Target, a DUF1007 domain-containing protein from Fusobacterium: MYYKKVKIKLEREKEMKFIYNIILFFIISIYTYSHPHVFFDANIEVKIENQKLQGIELQLNLDELNTRLNKRILKPDKEMNVEQENIVFLKHLFKHIRVKYNNKTYKEDDIIFEQAKLEDDSLEIYFFIPIDEKITKNSKLKIALYDTKYYYNYDYEKSSLKIDKNMKAKIKFFTNDKIKFYFNLVSPDEYEVSFE

Starting nanobody, numbered sequentially along the chain: DVQLVESGGGLVQPGGSLRLSCAYSGSILSIQSMDWYRQAPGKERELVAGIKLLRYKDADSTNYADSVKGRFTISRDSAKNTVYLQMNSLKPEDTAVYYCNALSYSGLKKTNYWGQGTQVTVSS

All structures here are predicted, and every verdict on binding is computed from their interfaces rather than measured.

## Candidate 1

What do S30→R, Q32→M and Y105→R do to the starting nanobody, our first reference? In CDR1, S30 touches target I112 and Q32 hydrogen-bonds to the target's F113 backbone. In CDR3, Y105 lies against target Q84 and hydrogen-bonds to E85.

Result: The candidate comes out far ahead in the prediction and becomes the reference. The pose shifts, and binder K52 loses its salt bridge to target E83. R30 reaches target I112 and P130, M32 rests on I112 and E114, and R105 contacts I112 and F113, hydrogen-bonding to the latter's backbone. Long side chains may cover greasy I112 better, though no change earns credit alone.

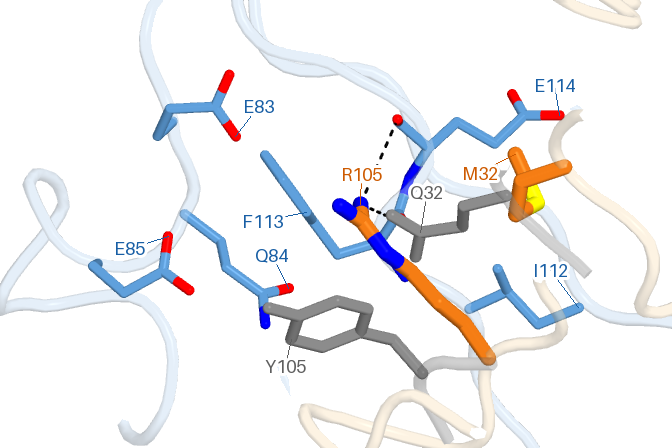
Y105→R and Q32→M near target Q84, I112 and F113, with old side chains gray, new ones orange and target residues blue. Throughout, dashed lines are the polar contacts of just the one model drawn; some don't hold up in repeat predictions, and the text doesn't count them.

## Candidate 2

How do Y56→W, G107→L and K110→Y fare? Y56 in CDR2 touches target E57, Q115 and Y126, hydrogen-bonding to Q115. In CDR3, G107 pairs backbones with target I111, and K110 forms a salt bridge with target E85.

Result: The prediction puts this candidate far behind, with no reliable placement on the target. Added bulk at 56 or 107 may be responsible.

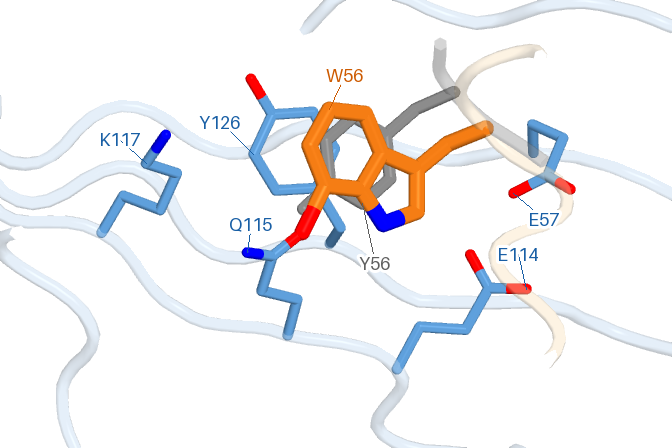
Y56→W beside target E57, Q115 and Y126.

## Candidate 3

What about L29→N, M32→N and R105→H? CDR1's L29 rests against target Q54, P130 and D132, while M32 and R105 both touch target I112.

Result: This combination falls far behind, and its modelled position is uncertain. Shorter or more polar side chains plausibly give up nonpolar contact around target P130 and I112.

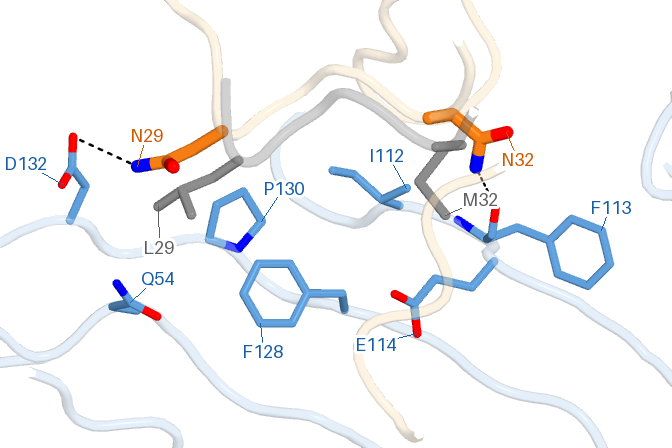
L29→N and M32→N near target I112, P130 and D132.

## Candidate 4

What happens with L29→K, Y56→T and R105→V? L29 sits by target P130, Y56 by target Q115 and Y126, and R105 bonds to the target's F113 backbone.

Result: It comes out behind in the prediction. K29 only grazes the target, and V105 keeps I112 but cannot make the side-chain hydrogen bond. T56 gains hydrogen bonds to target E114 while losing Q115, a gain that seemingly fails to offset the losses.

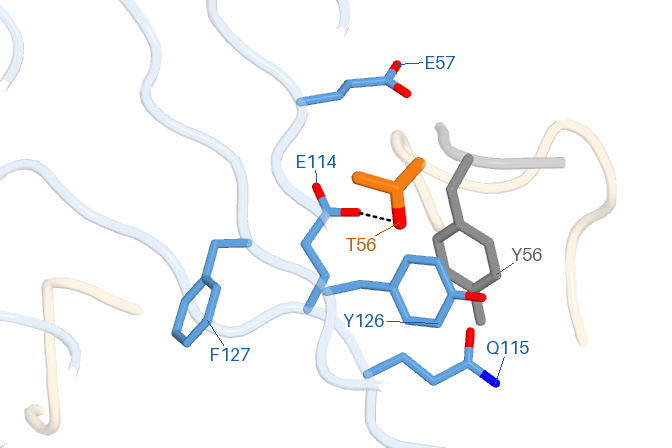
Y56→T among target E57, E114 and Y126.

## Candidate 5

How does the nanobody take L29→F, R105→M and S106→I? L29 touches target P130, while R105 and its CDR3 neighbor S106 hydrogen-bond to the target backbone at F113 and D109, respectively.

Result: The candidate lands far behind, without a dependable predicted pose. Neither methionine nor isoleucine can supply those side-chain hydrogen bonds, which may matter more than added greasiness.

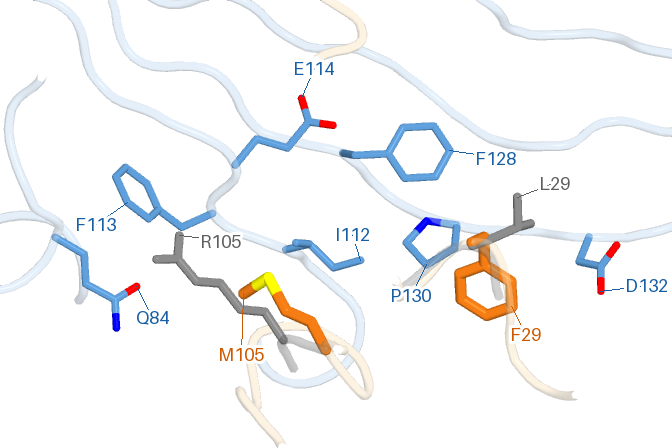
R105→M and L29→F, overlaid on the earlier design's pose, near target I112, F113 and P130.

## Candidate 6

What does G107→M do alone? The glycine has no side chain and meets target I111 through a backbone hydrogen bond.

Result: It comes out far behind in the prediction, which finds no convincing complex. With these neighbors, the loop may need glycine's small size or flexibility.

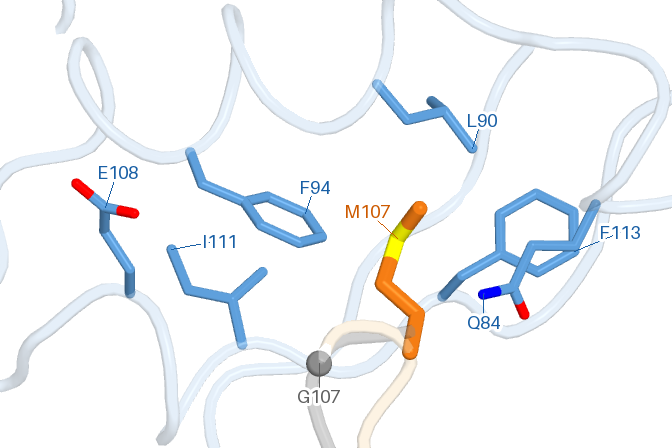
G107→M near target F94, E108 and I111.

## Candidate 7

Where do R55→D, S106→T and K110→L leave the design? R55 in CDR2 leans on target F128 and bonds through its backbone to target K47. S106 bonds to the target's D109 backbone, and K110 pairs with target E85.

Result: They leave it far behind, with no trustworthy predicted pose. One suspect is aspartate at 55, a negative charge near the target's acidic E57 and E114.

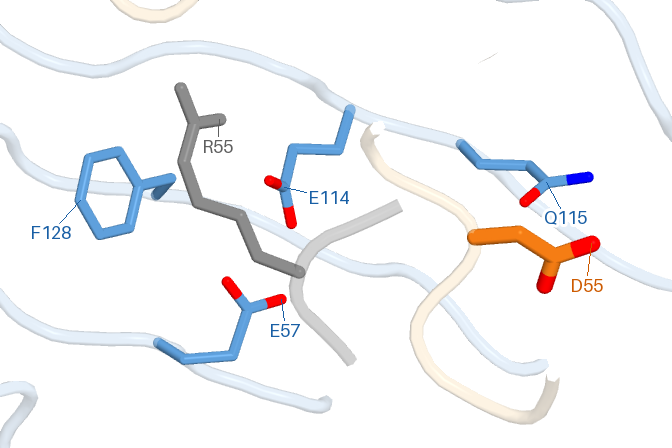
R55→D, overlaid on the earlier design's pose, near target E57, E114 and F128.

## Candidate 8

What is the effect of K110→P, which replaces the lysine paired with target E85?

Result: The prediction is about level, so the reference stays. P110 makes no lasting target contact. The salt bridge appears dispensable, pointing to other changes as the trouble in candidates 2 and 7.

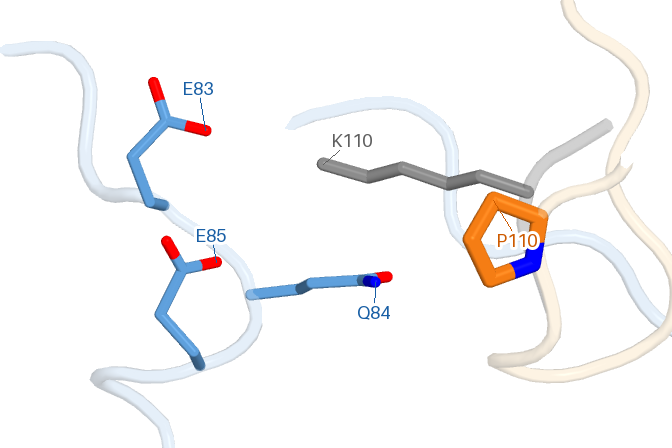
K110→P near target E83, Q84 and E85.

## Candidate 9

How does R55→Y compare? The arginine lies against target F128, its backbone bonded to target K47.

Result: Tyrosine comes out behind in the prediction. It keeps those contacts and adds packing and a backbone hydrogen bond with target E114. Contacts alone don't explain the drop, but losing a positive charge beside acidic residues might.

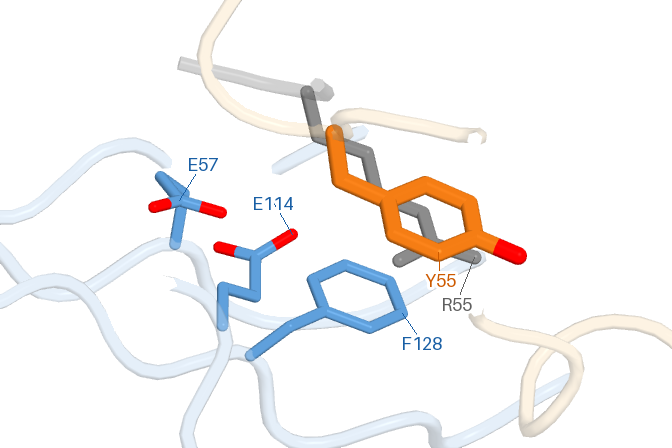
R55→Y beside target E57, E114 and F128.

## Candidate 10

What follows from M32→Q, D58→N and S104→N? M32 covers target I112 and E114, while D58 in CDR2 and S104 in CDR3 have no consistent target partner.

Result: This set finishes behind in the prediction. Q32 hydrogen-bonds to the target backbone at F113 and E114, binder R105 loses its bond to F113, and neither asparagine engages. Nonpolar packing may serve position 32 better, though the change is not isolated.

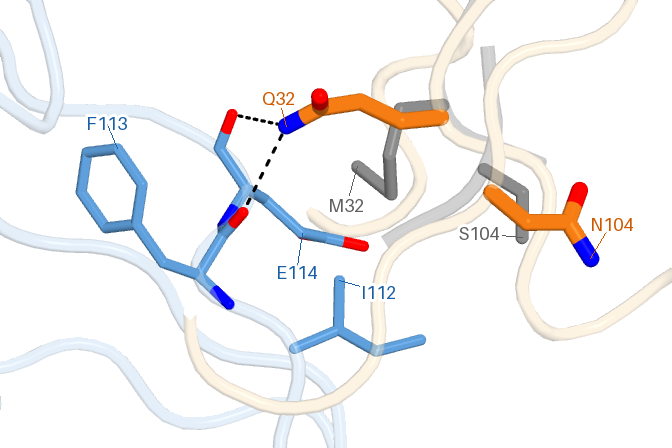
M32→Q and S104→N near target I112, F113 and E114.

## Candidate 11

What about G107→Q, at the glycine that pairs backbones with target I111?

Result: Glutamine ends up far behind, and the model cannot place the nanobody with confidence. Since methionine also fared poorly, this version of the loop seems to resist long side chains, polar or not.

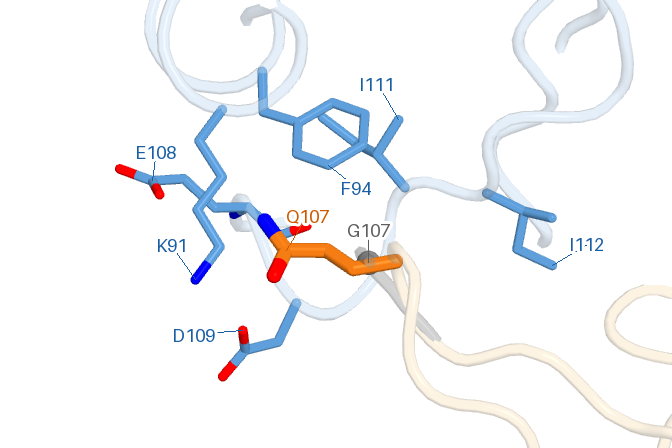
G107→Q near target K91, F94 and I111.

## Candidate 12

What does S106→A do? The serine hydrogen-bonds to the backbone of target D109.

Result: The prediction places alanine behind the reference. A106 merely brushes target D109 and I111. Only a hydroxyl has been removed, so its hydrogen bond very likely contributes.

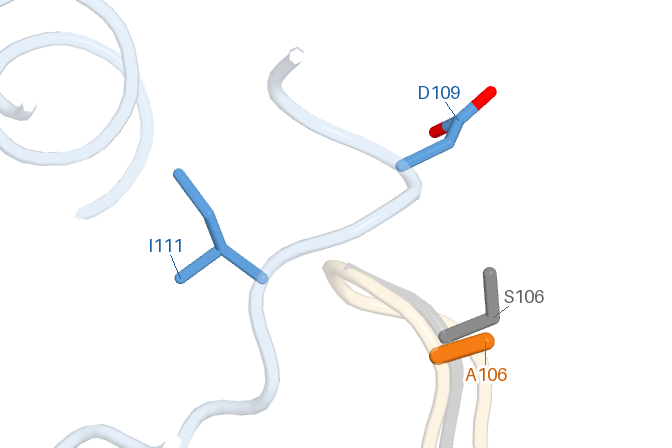
S106→A beside target D109 and I111.

## Candidate 13

How do L29→H, R105→K and G107→P perform? L29 contacts target Q54, P130 and D132, while R105 and G107 bond to the target backbone at F113 and I111, respectively.

Result: Together they come out far behind, with no credible predicted pose. Proline stiffens the loop and lacks a backbone NH, so it may disrupt the pairing, though H29 could also contribute.

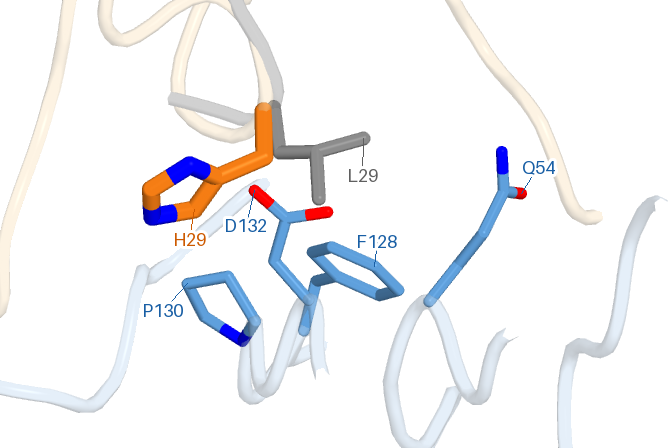
L29→H, overlaid on the earlier design's pose, near target Q54, P130 and D132.

## Candidate 14

What comes of K57→L, R105→K and G107→M? K57 in CDR2 sits near the like-charged target K117. R105 touches target I112 and F113, and G107 pairs with target I111.

Result: This candidate comes out ahead in the prediction and becomes the reference. L57 makes no stable contact but removes the like-charge pairing. K105 keeps arginine's contacts and adds a hydrogen bond to target Q84. M107 nestles against target K91, F94, E108 and D109, and pairs backbones with both I111 and F113. Because G107→M alone fell far behind, its fit probably depends on one or both companion changes.

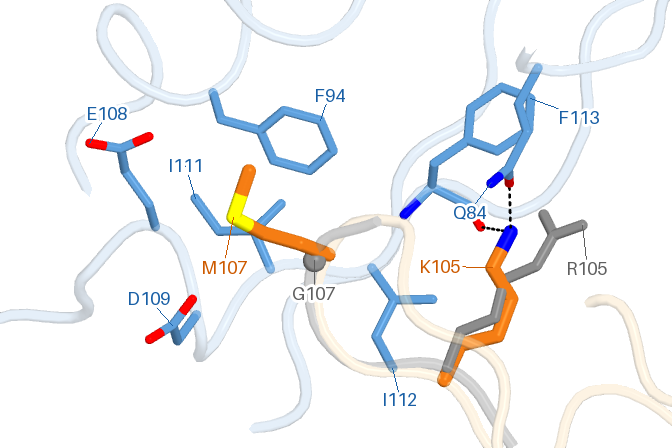
G107→M and R105→K among target Q84, F94, I111 and F113.

## Candidate 15

What does I28→V do, at a CDR1 residue with no regular target contact?

Result: Valine moves ahead in the prediction and is carried into the reference. It has no regular contact either, and binder Y56 loses its hydrogen bond to target Q115. The contacts don't explain the gain.

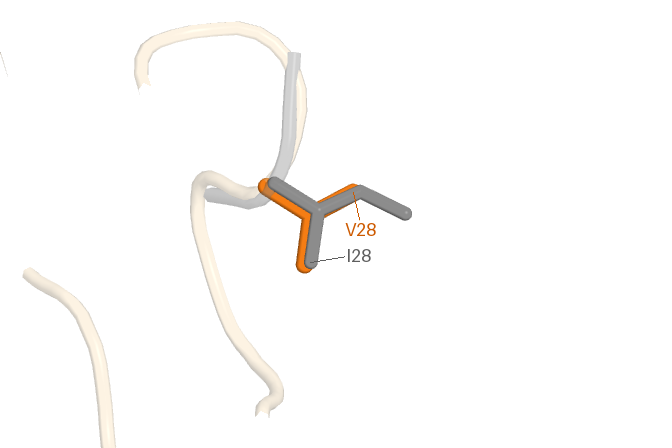
I28→V, with no target residue close enough to draw.

## Candidate 16

How do M32→W, R55→M and Y56→T fare? M32 touches target I112 and E114. R55 now forms a salt bridge with target E114 and touches F128, while Y56 rests on target Q115 and Y126.

Result: The prediction leaves them far behind, with no settled pose. The salt bridge and tyrosine ring are gone, and tryptophan may crowd position 32. Any of these could be responsible.

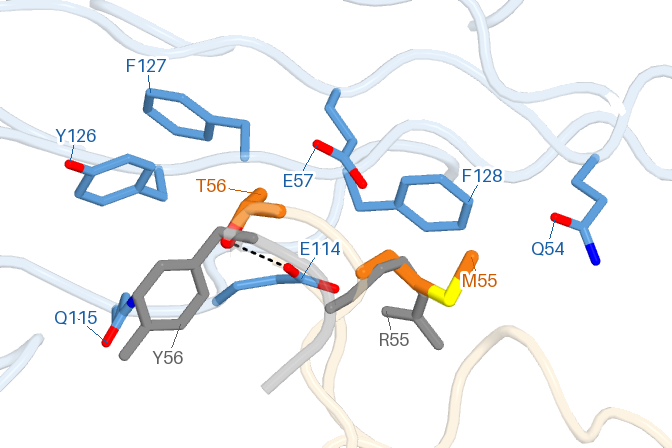
Y56→T and R55→M near target E114, Y126 and F128.

## Candidate 17

What happens with R30→K, D58→Y and K105→L? R30 now forms a salt bridge with target D110 and touches I112 and P130. D58 pairs with target K47, though close to like-charged E45. K105 bonds to target Q84 and the F113 backbone.

Result: It comes out far behind in the prediction, its placement unreliable. Losing D58's charge or K105's hydrogen bonds could explain this, as could losing arginine's broad tip at 30.

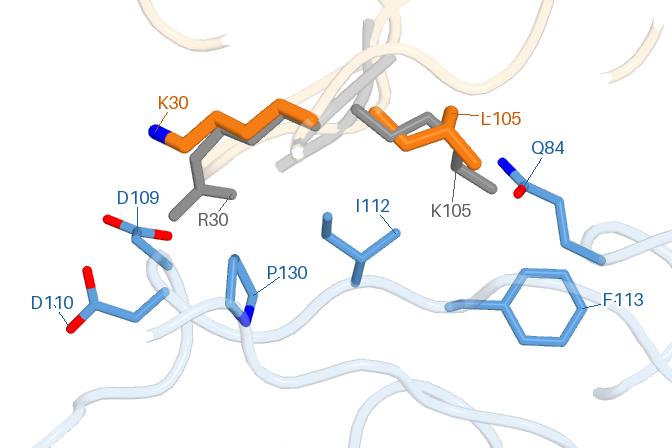
R30→K and K105→L, overlaid on the earlier design's pose, near target Q84, D110 and F113.

## The overall best

Candidate 15 is best, far ahead of the start and with a confidently predicted interface. It carries I28→V, S30→R, Q32→M, K57→L, Y105→K and G107→M.

Its sequence: DVQLVESGGGLVQPGGSLRLSCAYSGSVLRIMSMDWYRQAPGKERELVAGIKLLRYLDADSTNYADSVKGRFTISRDSAKNTVYLQMNSLKPEDTAVYYCNALSKSMLKKTNYWGQGTQVTVSS

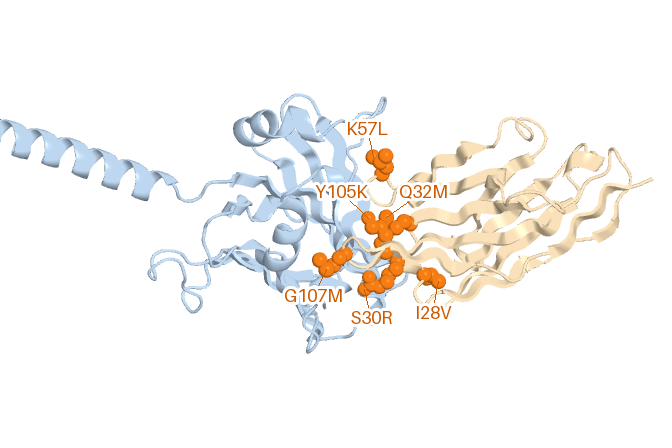
The final complex, with the target pale blue, the binder pale orange and side chains that differ from the start as orange spheres.

## What does this target want?

The predictions favor a binder that covers target I112 and hydrogen-bonds to the backbone from D109 to F113. In CDR3, that means lysine or arginine at 105, serine at 106, and L108 against target L90, F94 and F113. Methionine at 107 is favored only in the company of K105 and L57.

In CDR1, they favor leucine at 29 by target P130, arginine at 30 by D110 and methionine at 32 over I112, though these were only varied in combinations. Valine at 28 helps for unclear reasons. In CDR2, they favor arginine at 55 near target E114, tyrosine at 56 against Y126 and, tentatively, no positive charge at 57 beside K117.

The predictions argue against removing the charge at 55 or the hydroxyl at 106, placing a purely nonpolar side chain at 105, or enlarging 107 on its own. The binder's salt bridge from K110 appears optional.